Eighteen Residue Swaps on a Helical Minibinder: Guess, Then Check

The target is a LysR family transcriptional regulator from an unclassified Mesorhizobium.

Target sequence: MDHPYYSLPFLTELEMFEAFGRHRSLELAASEFNVAPDVVRRRIKAIEEELGVSLVARFGAGVTLTGPGEDLCRALSEIFRRASDVFGTLRR

Starting design of the binder: SEEEEEEEEIKERIKEYVIKILINYLKIAIEEARKNGLGSREIKKIIEEFGELIDKFIEELKQ

Predicted complex (target, then binder):
């Protein structure tokens, strides 16, 4: 990861989902991880399949998340921010 | 109802998934702290921070 938004030790598909929800854009989320937009979309679909729940209602023009998607994105943003702060203190 | 049961199952799967991520972050944070020479008091504080994150996440999903 060349330019992570969060200073975290590894990349997960949930981080890509959170970034997608935060940006409301596959392109911007993909840029954050230095991957193609299709990679982000595929990883989110894999999460949905594993969990058995739809998180994204519309990936393209007029991006929308499902109710579970909105709730998860909001929770992940808080979690990742605080975890990132902890790791930041360790690297001083 | 079946809809309420399905919703609770979805919340449980999401909860398990996120908790696994947080536990992995905790393990890595403890390893980094030990490498940086932090003692038991600091490591205990890190464990408490991640415990609070897990508790807060679980509480948010119970709605």
């Amino acid at each position: 990861m060349d330019h992570p938004y969060y200073s975290l030790p590894f990349l997960t598909e949930l981080e890509m989902f959170e970034a997608f929800g935060r940006h409301r854009s596959l392109e911007l989320a993909a840029s954050e991880f230095n991957v193609a937009p299709d990679v982000v979309r595929r990883r989110i679909k894999a999460i949905e399949e594993e969990l058995g729940v739809s998180l994204v209602a519309r990936f393209g023009a007029g991006v929308t998340l499902t109710g579970p998607g909105e709730d998860l994105c909001r929770a992940l943003s808080e979690i990742f921010r605080r975890a990132s702060d902890v790791f930041g203190t360790l690297r001083r | 109802s079946e809809e309420e049961e399905e919703e609770e199952e979805i919340k449980e799967r999401i909860k398990e998934y996120v908790i696994k991520i947080l536990i992995n972050y905790l393990k890595i944070a403890i390893e980094e702290a030990r490498k940086n020479g932090l003692g038991s008091r600091e490591i205990k504080k890190i464990i408490e921070e991640f415990g609070e994150l897990i508790d807060k996440f679980i509480e948010e999903l119970k709605q």

Everything below, from the structures and contacts to the verdicts on binding, is computed, and none of it has been measured in a laboratory.

Trial 1. The starting design is the first reference. The mutation is Ala33Ser, near the end of the binder's first helix, where the small methyl side chain of Ala33 only grazes the target's Leu90. If Ala33Ser were made, would you call the result a stronger or weaker binder?

Result: Weaker, by a plain margin in the prediction, so the reference stays as it was. Ser33 still only grazes Leu90. Elsewhere, the binder's Tyr25 and Ile28 lose the target's Phe10, while Ile10 gains Pro68. A likely reason is that serine brings a polar hydroxyl to a spot beside a greasy leucine and gains no new partner for it.

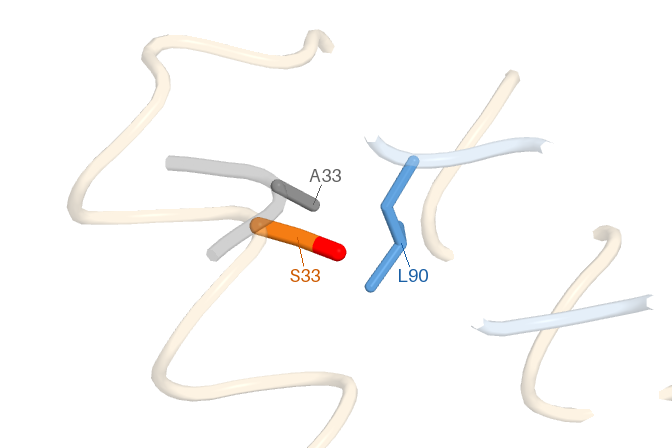
Ala33Ser in close-up, with the old side chain in gray, the new one in orange and the target's Leu90 in blue. The close-ups each come from a single predicted structure, whose polar contacts are dashed; only those that persist from model to model count as bonds in the text.

Trial 2. Two mutations come together on the binder's second helix: Phe50Met and Glu60Val. Phe50 lays its aromatic ring against the target's Ala83 and Val86. Glu60, further along, has only a light touch on the target's Ala75. In terms of binding, is the Phe50Met, Glu60Val variant an improvement or a regression over the reference?

Result: A regression, and a large one by prediction; the reference is kept. The model finds no placement it can trust, so there are no new contacts to read. Losing the broad aromatic ring at 50 may matter, but the two mutations cannot be separated here.

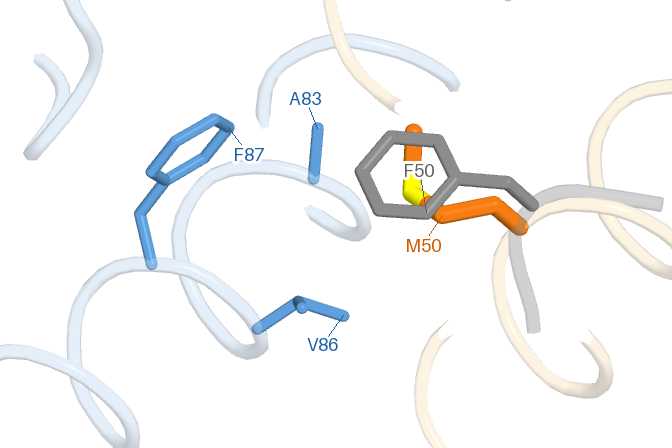
Phe50Met in close-up, with the target's Ala83, Val86 and Phe87.

Trial 3. The mutation is Ile28Leu, in the first helix of the binder. Ile28 sits against the target's Pro9, Phe10 and Phe87. Leucine has the same number of carbons, branched at a different point. Is the Ile28Leu variant predicted to be the better binder here?

Result: No, it is predicted comparable, and the reference does not change. Leu28 keeps Pro9 and Phe87 but gives up Phe10, and Tyr25 loses both Phe10 and Phe87. In exchange, the binder's Ile10 and Ile14 reach the target's Pro68, and Glu32 reaches Leu90. Swapping one greasy side chain for another of equal size probably leaves the overall balance intact.

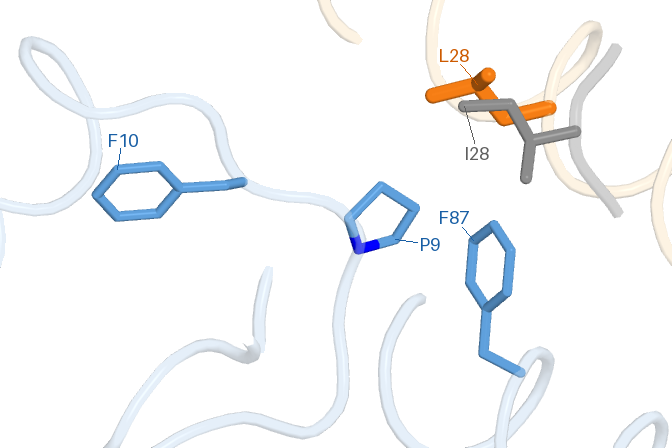
Ile28Leu in close-up, with the target's Pro9, Phe10 and Phe87.

Trial 4. Phe50Met returns, this time paired with Phe57Leu, one more step along the second helix. In the reference, Phe50 rests on the target's Ala83 and Val86, and Phe57 on the target's Ala75 and Ile79. Could Phe50Met with Phe57Leu cost the binder some of its grip on the target?

Result: Yes, the predicted grip loosens a great deal, and the reference stands. Again no trustworthy placement emerges, so the contacts cannot say why. Two aromatic rings leave the same helix at once, which may strip away too much greasy surface, though neither mutation can be blamed alone.

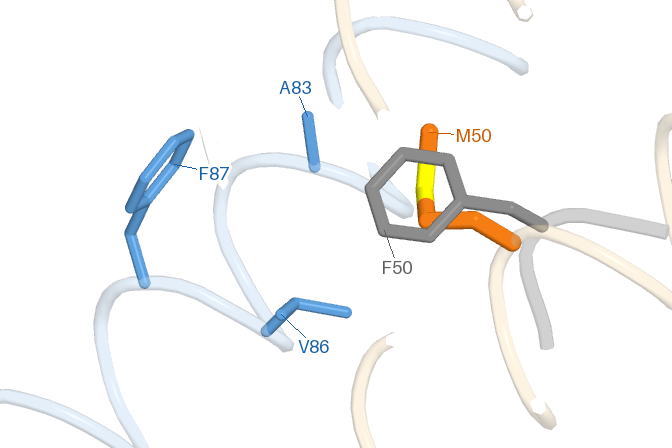
Phe50Met in close-up, with the target's Ala83, Val86 and Phe87.

Trial 5. The mutation is Glu32Gln, late in the binder's first helix. Glu32 skims the target's Leu90 and Arg91. Glutamine is nearly the same shape but carries no charge. We would like to know, if possible, whether the Glu32Gln variant should be considered a downgrade from the reference.

Result: No, it is essentially a lateral move in the prediction, and the reference is unchanged. Gln32 lightly touches the target's Phe87 and Leu90. The negative charge had an arginine nearby, yet removing it costs little here, perhaps because the contact was slight to begin with.

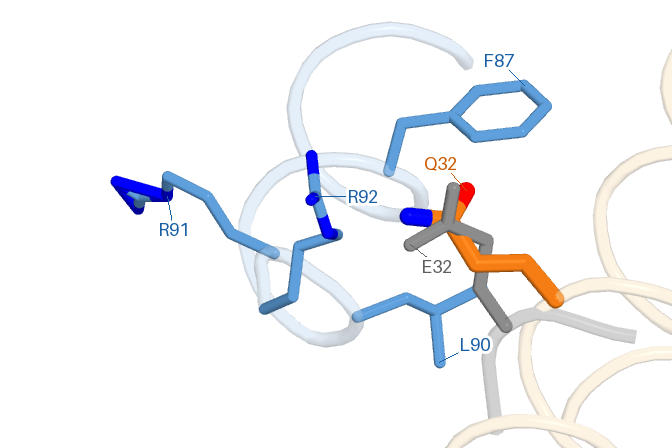
Glu32Gln in close-up, with the target's Phe87, Leu90, Arg91 and Arg92.

Trial 6. Two mutations fall at opposite ends of the first helix: Ile10Met and Ala33Phe. Ile10 packs against the target's Val53, and Ala33 grazes the target's Leu90. How is the thermodynamic favourability of binding affected by this pair?

Result: It goes down, and the predicted drop is large, so the reference is kept. No dependable placement is found. One possible reason is bulk: phenylalanine is far larger than the alanine it replaces and may not fit at 33. The methionine at 10 changes at the same time, so this remains a guess.

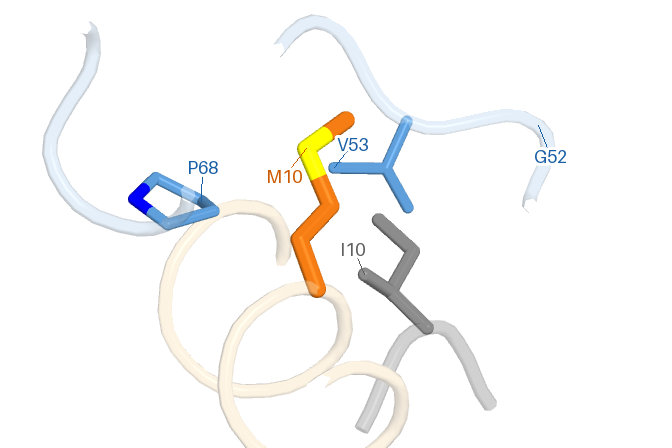
Ile10Met in close-up, with the target's Gly52, Val53 and Pro68.

Trial 7. The second helix takes two mutations, Phe50Leu and Glu60His. As before, Phe50 covers the target's Ala83 and Val86, and Glu60 brushes the target's Ala75. If both were made, would you call the result a stronger or weaker binder?

Result: Much weaker, according to the prediction, and the reference remains. The model again settles on no reliable placement. Leucine is greasy but smaller than phenylalanine and has no ring, so it may cover less of the target. The histidine at 60 could also contribute.

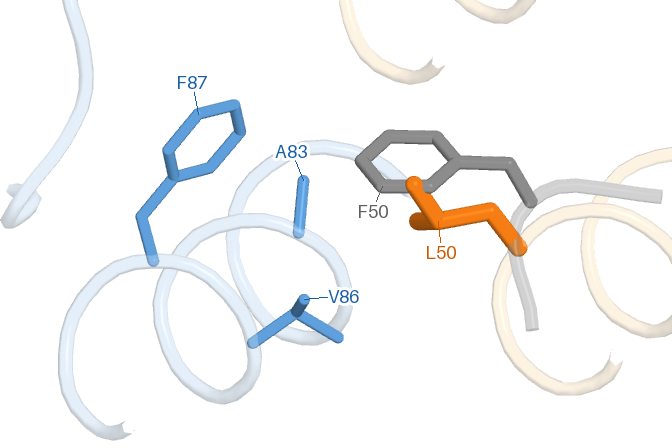
Phe50Leu in close-up, with the target's Ala83, Val86 and Phe87.

Trial 8. Here position 60 changes by itself: Glu60Gln, near the end of the second helix. Glu60 makes only a light contact with the target's Ala75. In terms of binding, is the Glu60Gln variant an improvement or a regression over the reference?

Result: Neither; it is predicted to perform on par, and the reference carries on. Gln60 touches Ala75 just as lightly. Tyr25 gains the target's Leu11, while Tyr25 and Ile28 lose Phe10. Alanine has no charge to pair with glutamate, so dropping the charge plausibly matters little.

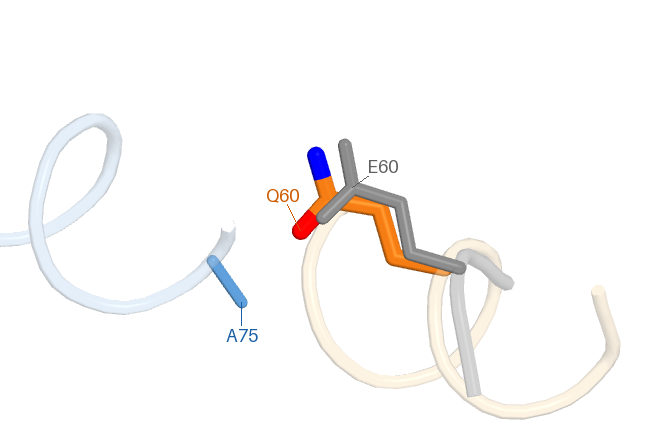
Glu60Gln in close-up, with the target's Ala75.

Trial 9. Two mutations, one on each helix: Ile10Leu and Phe50Leu. Ile10 sits against the target's Val53, and Phe50 against the target's Ala83 and Val86. Is the Ile10Leu, Phe50Leu variant predicted to be the better binder here?

Result: No, it is predicted comparable, and the reference holds. The binder shifts on the target. Leu10 now meets both Val53 and Pro68, and the binder's Lys11 gains Gly67, Pro68 and Asp71. Leu50 has no steady contact with the target, and Tyr25 and Ile28 lose their hold on Pro9. Gains around 10 and 11 may offset the loss at 50. So Phe50Leu need not be ruinous in every setting.

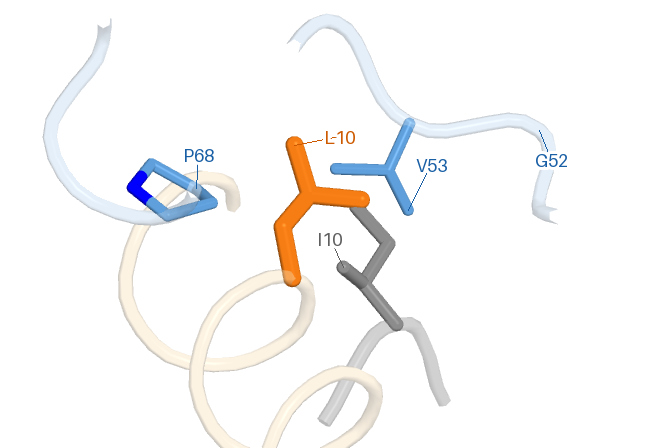
Ile10Leu in close-up, with the target's Gly52, Val53 and Pro68.

Trial 10. The mutation is Leu38Pro, in the loop that joins the binder's two helices. Leu38 only skims the target's Leu90. Could Leu38Pro cost the binder some of its grip on the target?

Result: Yes, the grip loosens severely in the prediction, and the reference stays. No believable placement is found. The lost contact was too slight to explain this. Proline's ring restricts the backbone, so the mutation may disturb how the loop holds the two helices together.

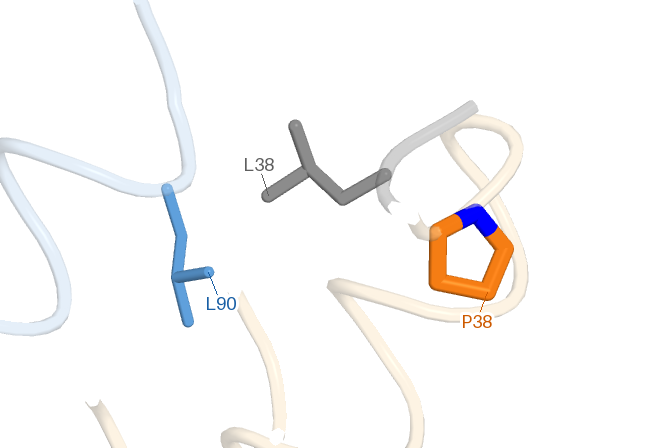
Leu38Pro in close-up, with the target's Leu90.

Trial 11. The mutation is Phe57Met, in the second helix, where Phe57 packs on the target's Ala75 and Ile79. Methionine is greasy and flexible but not aromatic. We would like to know, if possible, whether the Phe57Met variant should be considered a downgrade from the reference.

Result: No, the prediction makes it essentially a lateral move, and the reference is retained. Met57 keeps both Ala75 and Ile79. Tyr17 gains a hydrogen bond to the target's Glu50, and Tyr25 trades Phe10 for Leu11. This patch seems to ask for a greasy side chain rather than for an aromatic one.

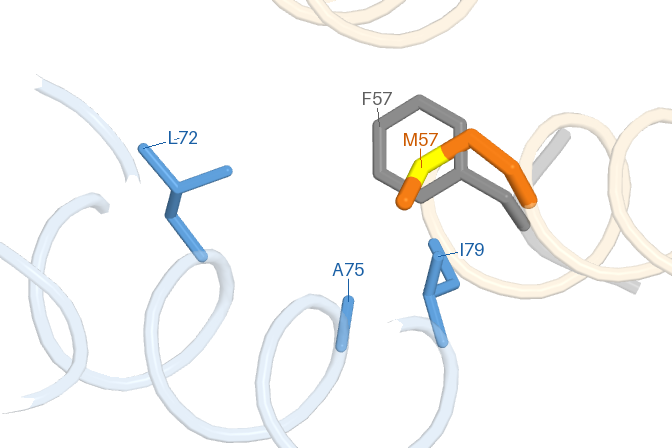
Phe57Met in close-up, with the target's Leu72, Ala75 and Ile79.

Trial 12. Two neighbouring positions on the first helix change: Ile14Val and Tyr17Lys. Ile14 lightly touches the target's Leu51, Val53 and Leu72. Tyr17 packs on the target's Leu14, Glu50 and Leu51. How is the thermodynamic favourability of binding affected by this pair?

Result: It goes down, by a large predicted margin, and the reference is untouched. No reliable placement results. Lysine puts a positive charge beside two leucines, which is probably unwelcome even with Glu50 close by. Valine is also smaller than isoleucine, and the pair cannot be untangled.

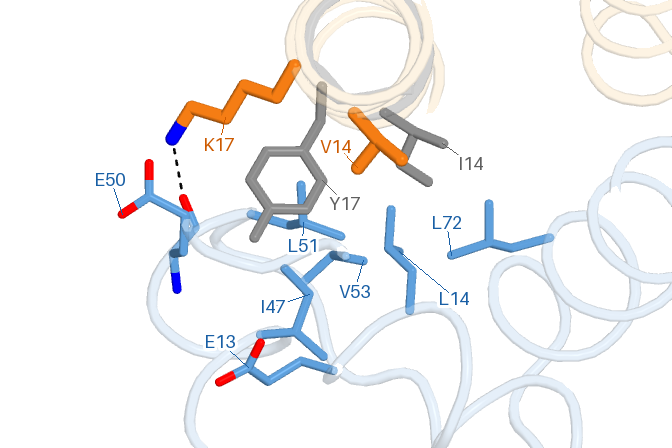
Tyr17Lys and Ile14Val in close-up, with the target's Glu13, Leu14, Ile47, Glu50, Leu51, Val53 and Leu72.

Trial 13. The first helix takes Ile14Leu and Ile28Met. Ile14 has its light contacts with the target's Leu51, Val53 and Leu72, and Ile28 packs on the target's Pro9, Phe10 and Phe87. If both were made, would you call the result a stronger or weaker binder?

Result: Neither; it is predicted comparable to before, and the reference stays put. Leu14 packs on Pro68 and Leu72, while Met28 keeps Pro9 and Phe87 but not Phe10. Both positions remain greasy and of similar size, which fits the level outcome.

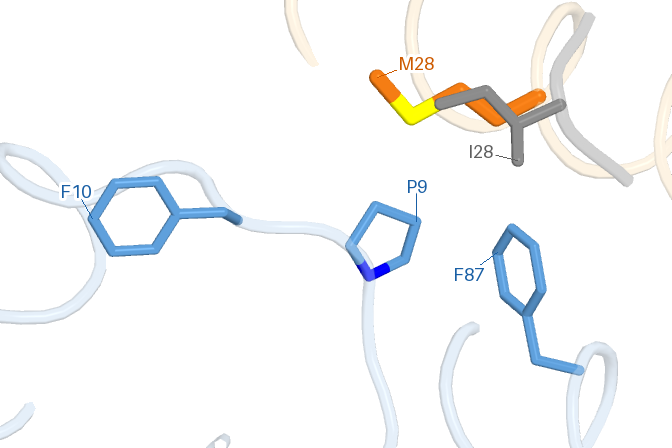
Ile28Met in close-up, with the target's Pro9, Phe10 and Phe87.

Trial 14. Position 32 changes again, now as Glu32His. In the reference, Glu32 lightly touches the target's Leu90 and Arg91. In terms of binding, is the Glu32His variant an improvement or a regression over the reference?

Result: A regression, plain rather than drastic in the prediction, so the reference is kept. His32 packs more firmly on Leu90, but the binder's Asn36 loses its hydrogen bond to the backbone of that same residue. Lost charge alone is a poor explanation, since the uncharged glutamine holds level here. The missing hydrogen bond may be part of the cost.

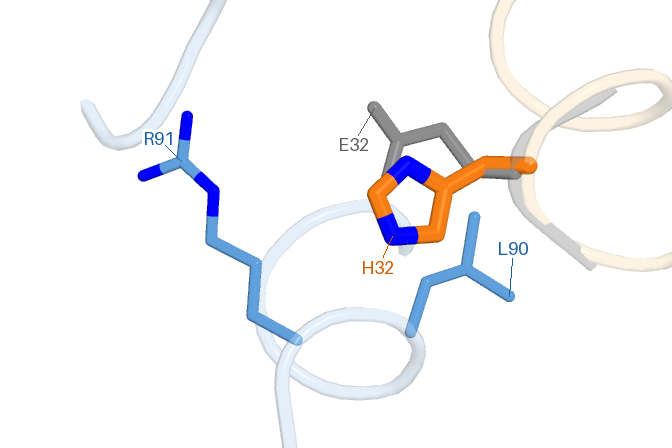
Glu32His in close-up, with the target's Leu90 and Arg91.

Trial 15. The mutation is Tyr17Leu, in the middle of the first helix. Tyr17 packs on the target's Leu14, Glu50 and Leu51. Leucine is smaller, and it has neither ring nor hydroxyl. Is the Tyr17Leu variant predicted to be the better binder here?

Result: Yes, it is predicted far better, and it becomes the new reference. Leu17 keeps Leu14 and Leu51, drops Glu50 and gains Leu72. Ile10 adds Pro68, and Tyr25 adds Ile79 and Ala83 while giving up Pro9 and Phe10. The likely reason is that a purely greasy side chain suits a pocket lined with leucines better than one carrying a polar hydroxyl.

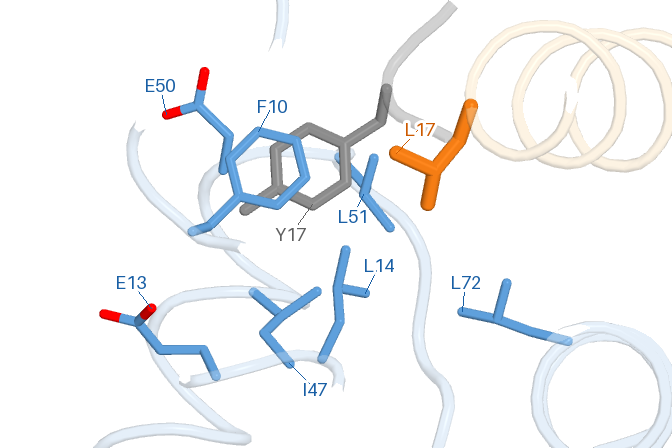
Tyr17Leu in close-up, with the target's Phe10, Glu13, Leu14, Ile47, Glu50, Leu51 and Leu72.

Trial 16. Starting now from the Tyr17Leu design, two mutations fall on the second helix: Ile46Val and Leu53Lys. In this reference, Ile46 packs on the target's Leu90, and Leu53 on the target's Glu78 and Arg82. Could this pair cost the binder some of its grip on the target?

Result: Yes, the predicted grip loosens greatly, and the Tyr17Leu design remains the reference. No trustworthy placement is found. Lysine at 53 would bring a positive charge near the target's Arg82, a likely source of repulsion, although Glu78 is there too and the valine at 46 may share the blame.

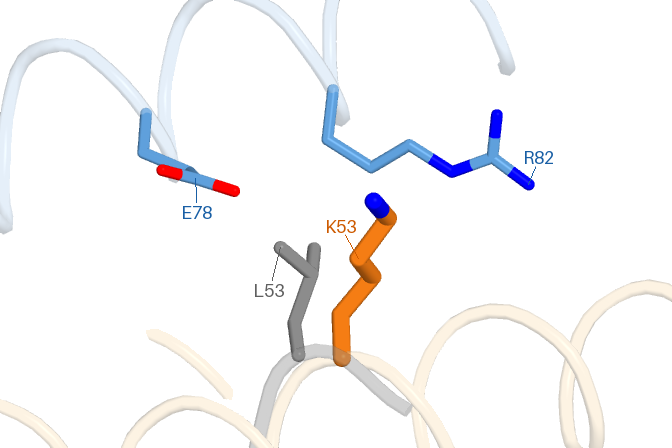
Leu53Lys in close-up, with the target's Glu78 and Arg82.

Trial 17. Two mutations, one per helix, are added to the Tyr17Leu design: Ile14Leu and Phe57Leu. Ile14 now packs on the target's Pro68 and Leu72, and Phe57 on the target's Ala75, Glu78 and Ile79. We would like to know, if possible, whether this variant should be considered a downgrade from the reference.

Result: No, it is predicted to be an upgrade, by a plain margin, and it becomes the new reference with all three mutations. Both new leucines keep exactly the partners of the residues they replace. Elsewhere, Glu49 loses Val86, and Lys56 loses its packing on Glu78 and comes close to Arg82. The contacts therefore do not explain the gain, and the credit cannot be split between the two.

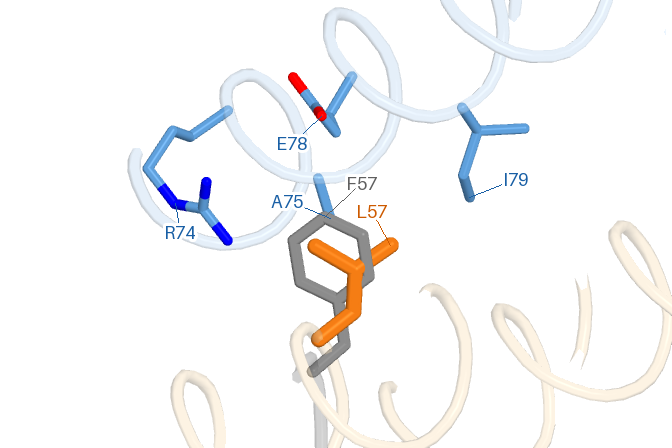
Phe57Leu in close-up, with the target's Arg74, Ala75, Glu78 and Ile79.

Trial 18. The mutation is Leu22Ala, in the first helix of the improved design. Leu22 packs on the target's Ile79. Alanine keeps only a single methyl group. How is the thermodynamic favourability of binding affected by Leu22Ala?

Result: It goes down, plainly though not drastically in the prediction, so the reference survives. Ala22 still reaches Ile79, but Val18 loses that residue, Glu49 loses its salt bridge with the target's Arg82, and Phe50 loses Val86. A smaller side chain probably fills the space beside Ile79 less well.

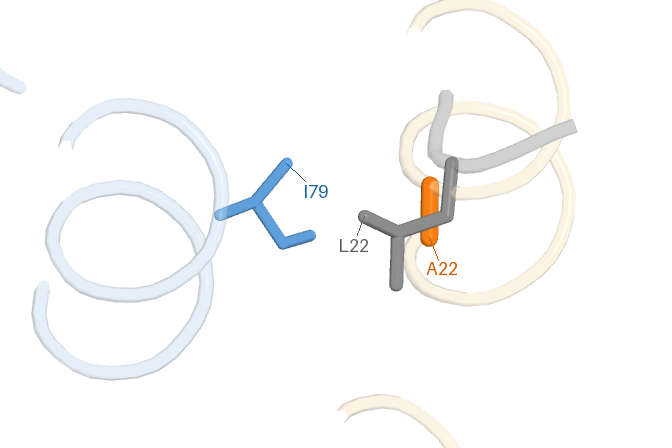
Leu22Ala in close-up, with the target's Ile79.

The overall best is therefore the starting design with Tyr17Leu, Ile14Leu and Phe57Leu, predicted to be far better than where it began.

Final design: SEEEEEEEEIKERLKELVIKILINYLKIAIEEARKNGLGSREIKKIIEEFGELIDKLIEELKQ

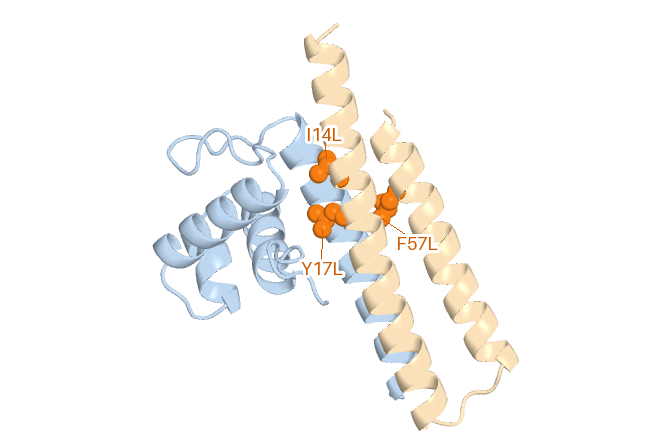
The whole final complex, with the target in pale blue, the binder in pale orange and the side chains that differ from the start as orange spheres.

What does this target want from a binder? The predictions favor a greasy stripe along the first helix. Position 17 is the clearest case: leucine, set among the target's Leu14, Leu51 and Leu72, does far better than tyrosine, and lysine there appears only in a failed pair. Leucine also serves at 14, beside Pro68 and Leu72, though its own share of the gain is unknown. Position 22 should stay leucine to fill the space at Ile79. Position 28 accepts isoleucine or leucine equally well, and methionine was level when paired with Ile14Leu.

On the second helix, position 57 needs a greasy side chain against Ala75 and Ile79. Methionine matches phenylalanine there, and leucine belongs to the best design. Phenylalanine is the safer choice at 50: its replacements fail in three pairs and hold level in one, alongside Ile10Leu. Leucine at 53 and isoleucine at 46 are best left alone, since changing both together is predicted to be very costly.

Polar side chains work at the edges. In the final model, Arg13 hydrogen-bonds to the backbone of the target's Leu51 and Gly52, and Asn36 to that of Leu90. Glu49 pairs with Arg82, and Lys56 with Glu78. None of these four was mutated, so their value is inferred from contacts alone. Positions 32 and 60 tolerate glutamate or glutamine, but histidine at 32 is predicted to hurt.

The predictions advise against proline at 38 in the loop and against serine at 33, where a small, nonpolar alanine does best. They also give reason for caution about bulk at 33 and positive charge at 17 or 53, though those warnings rest on paired mutations and remain tentative.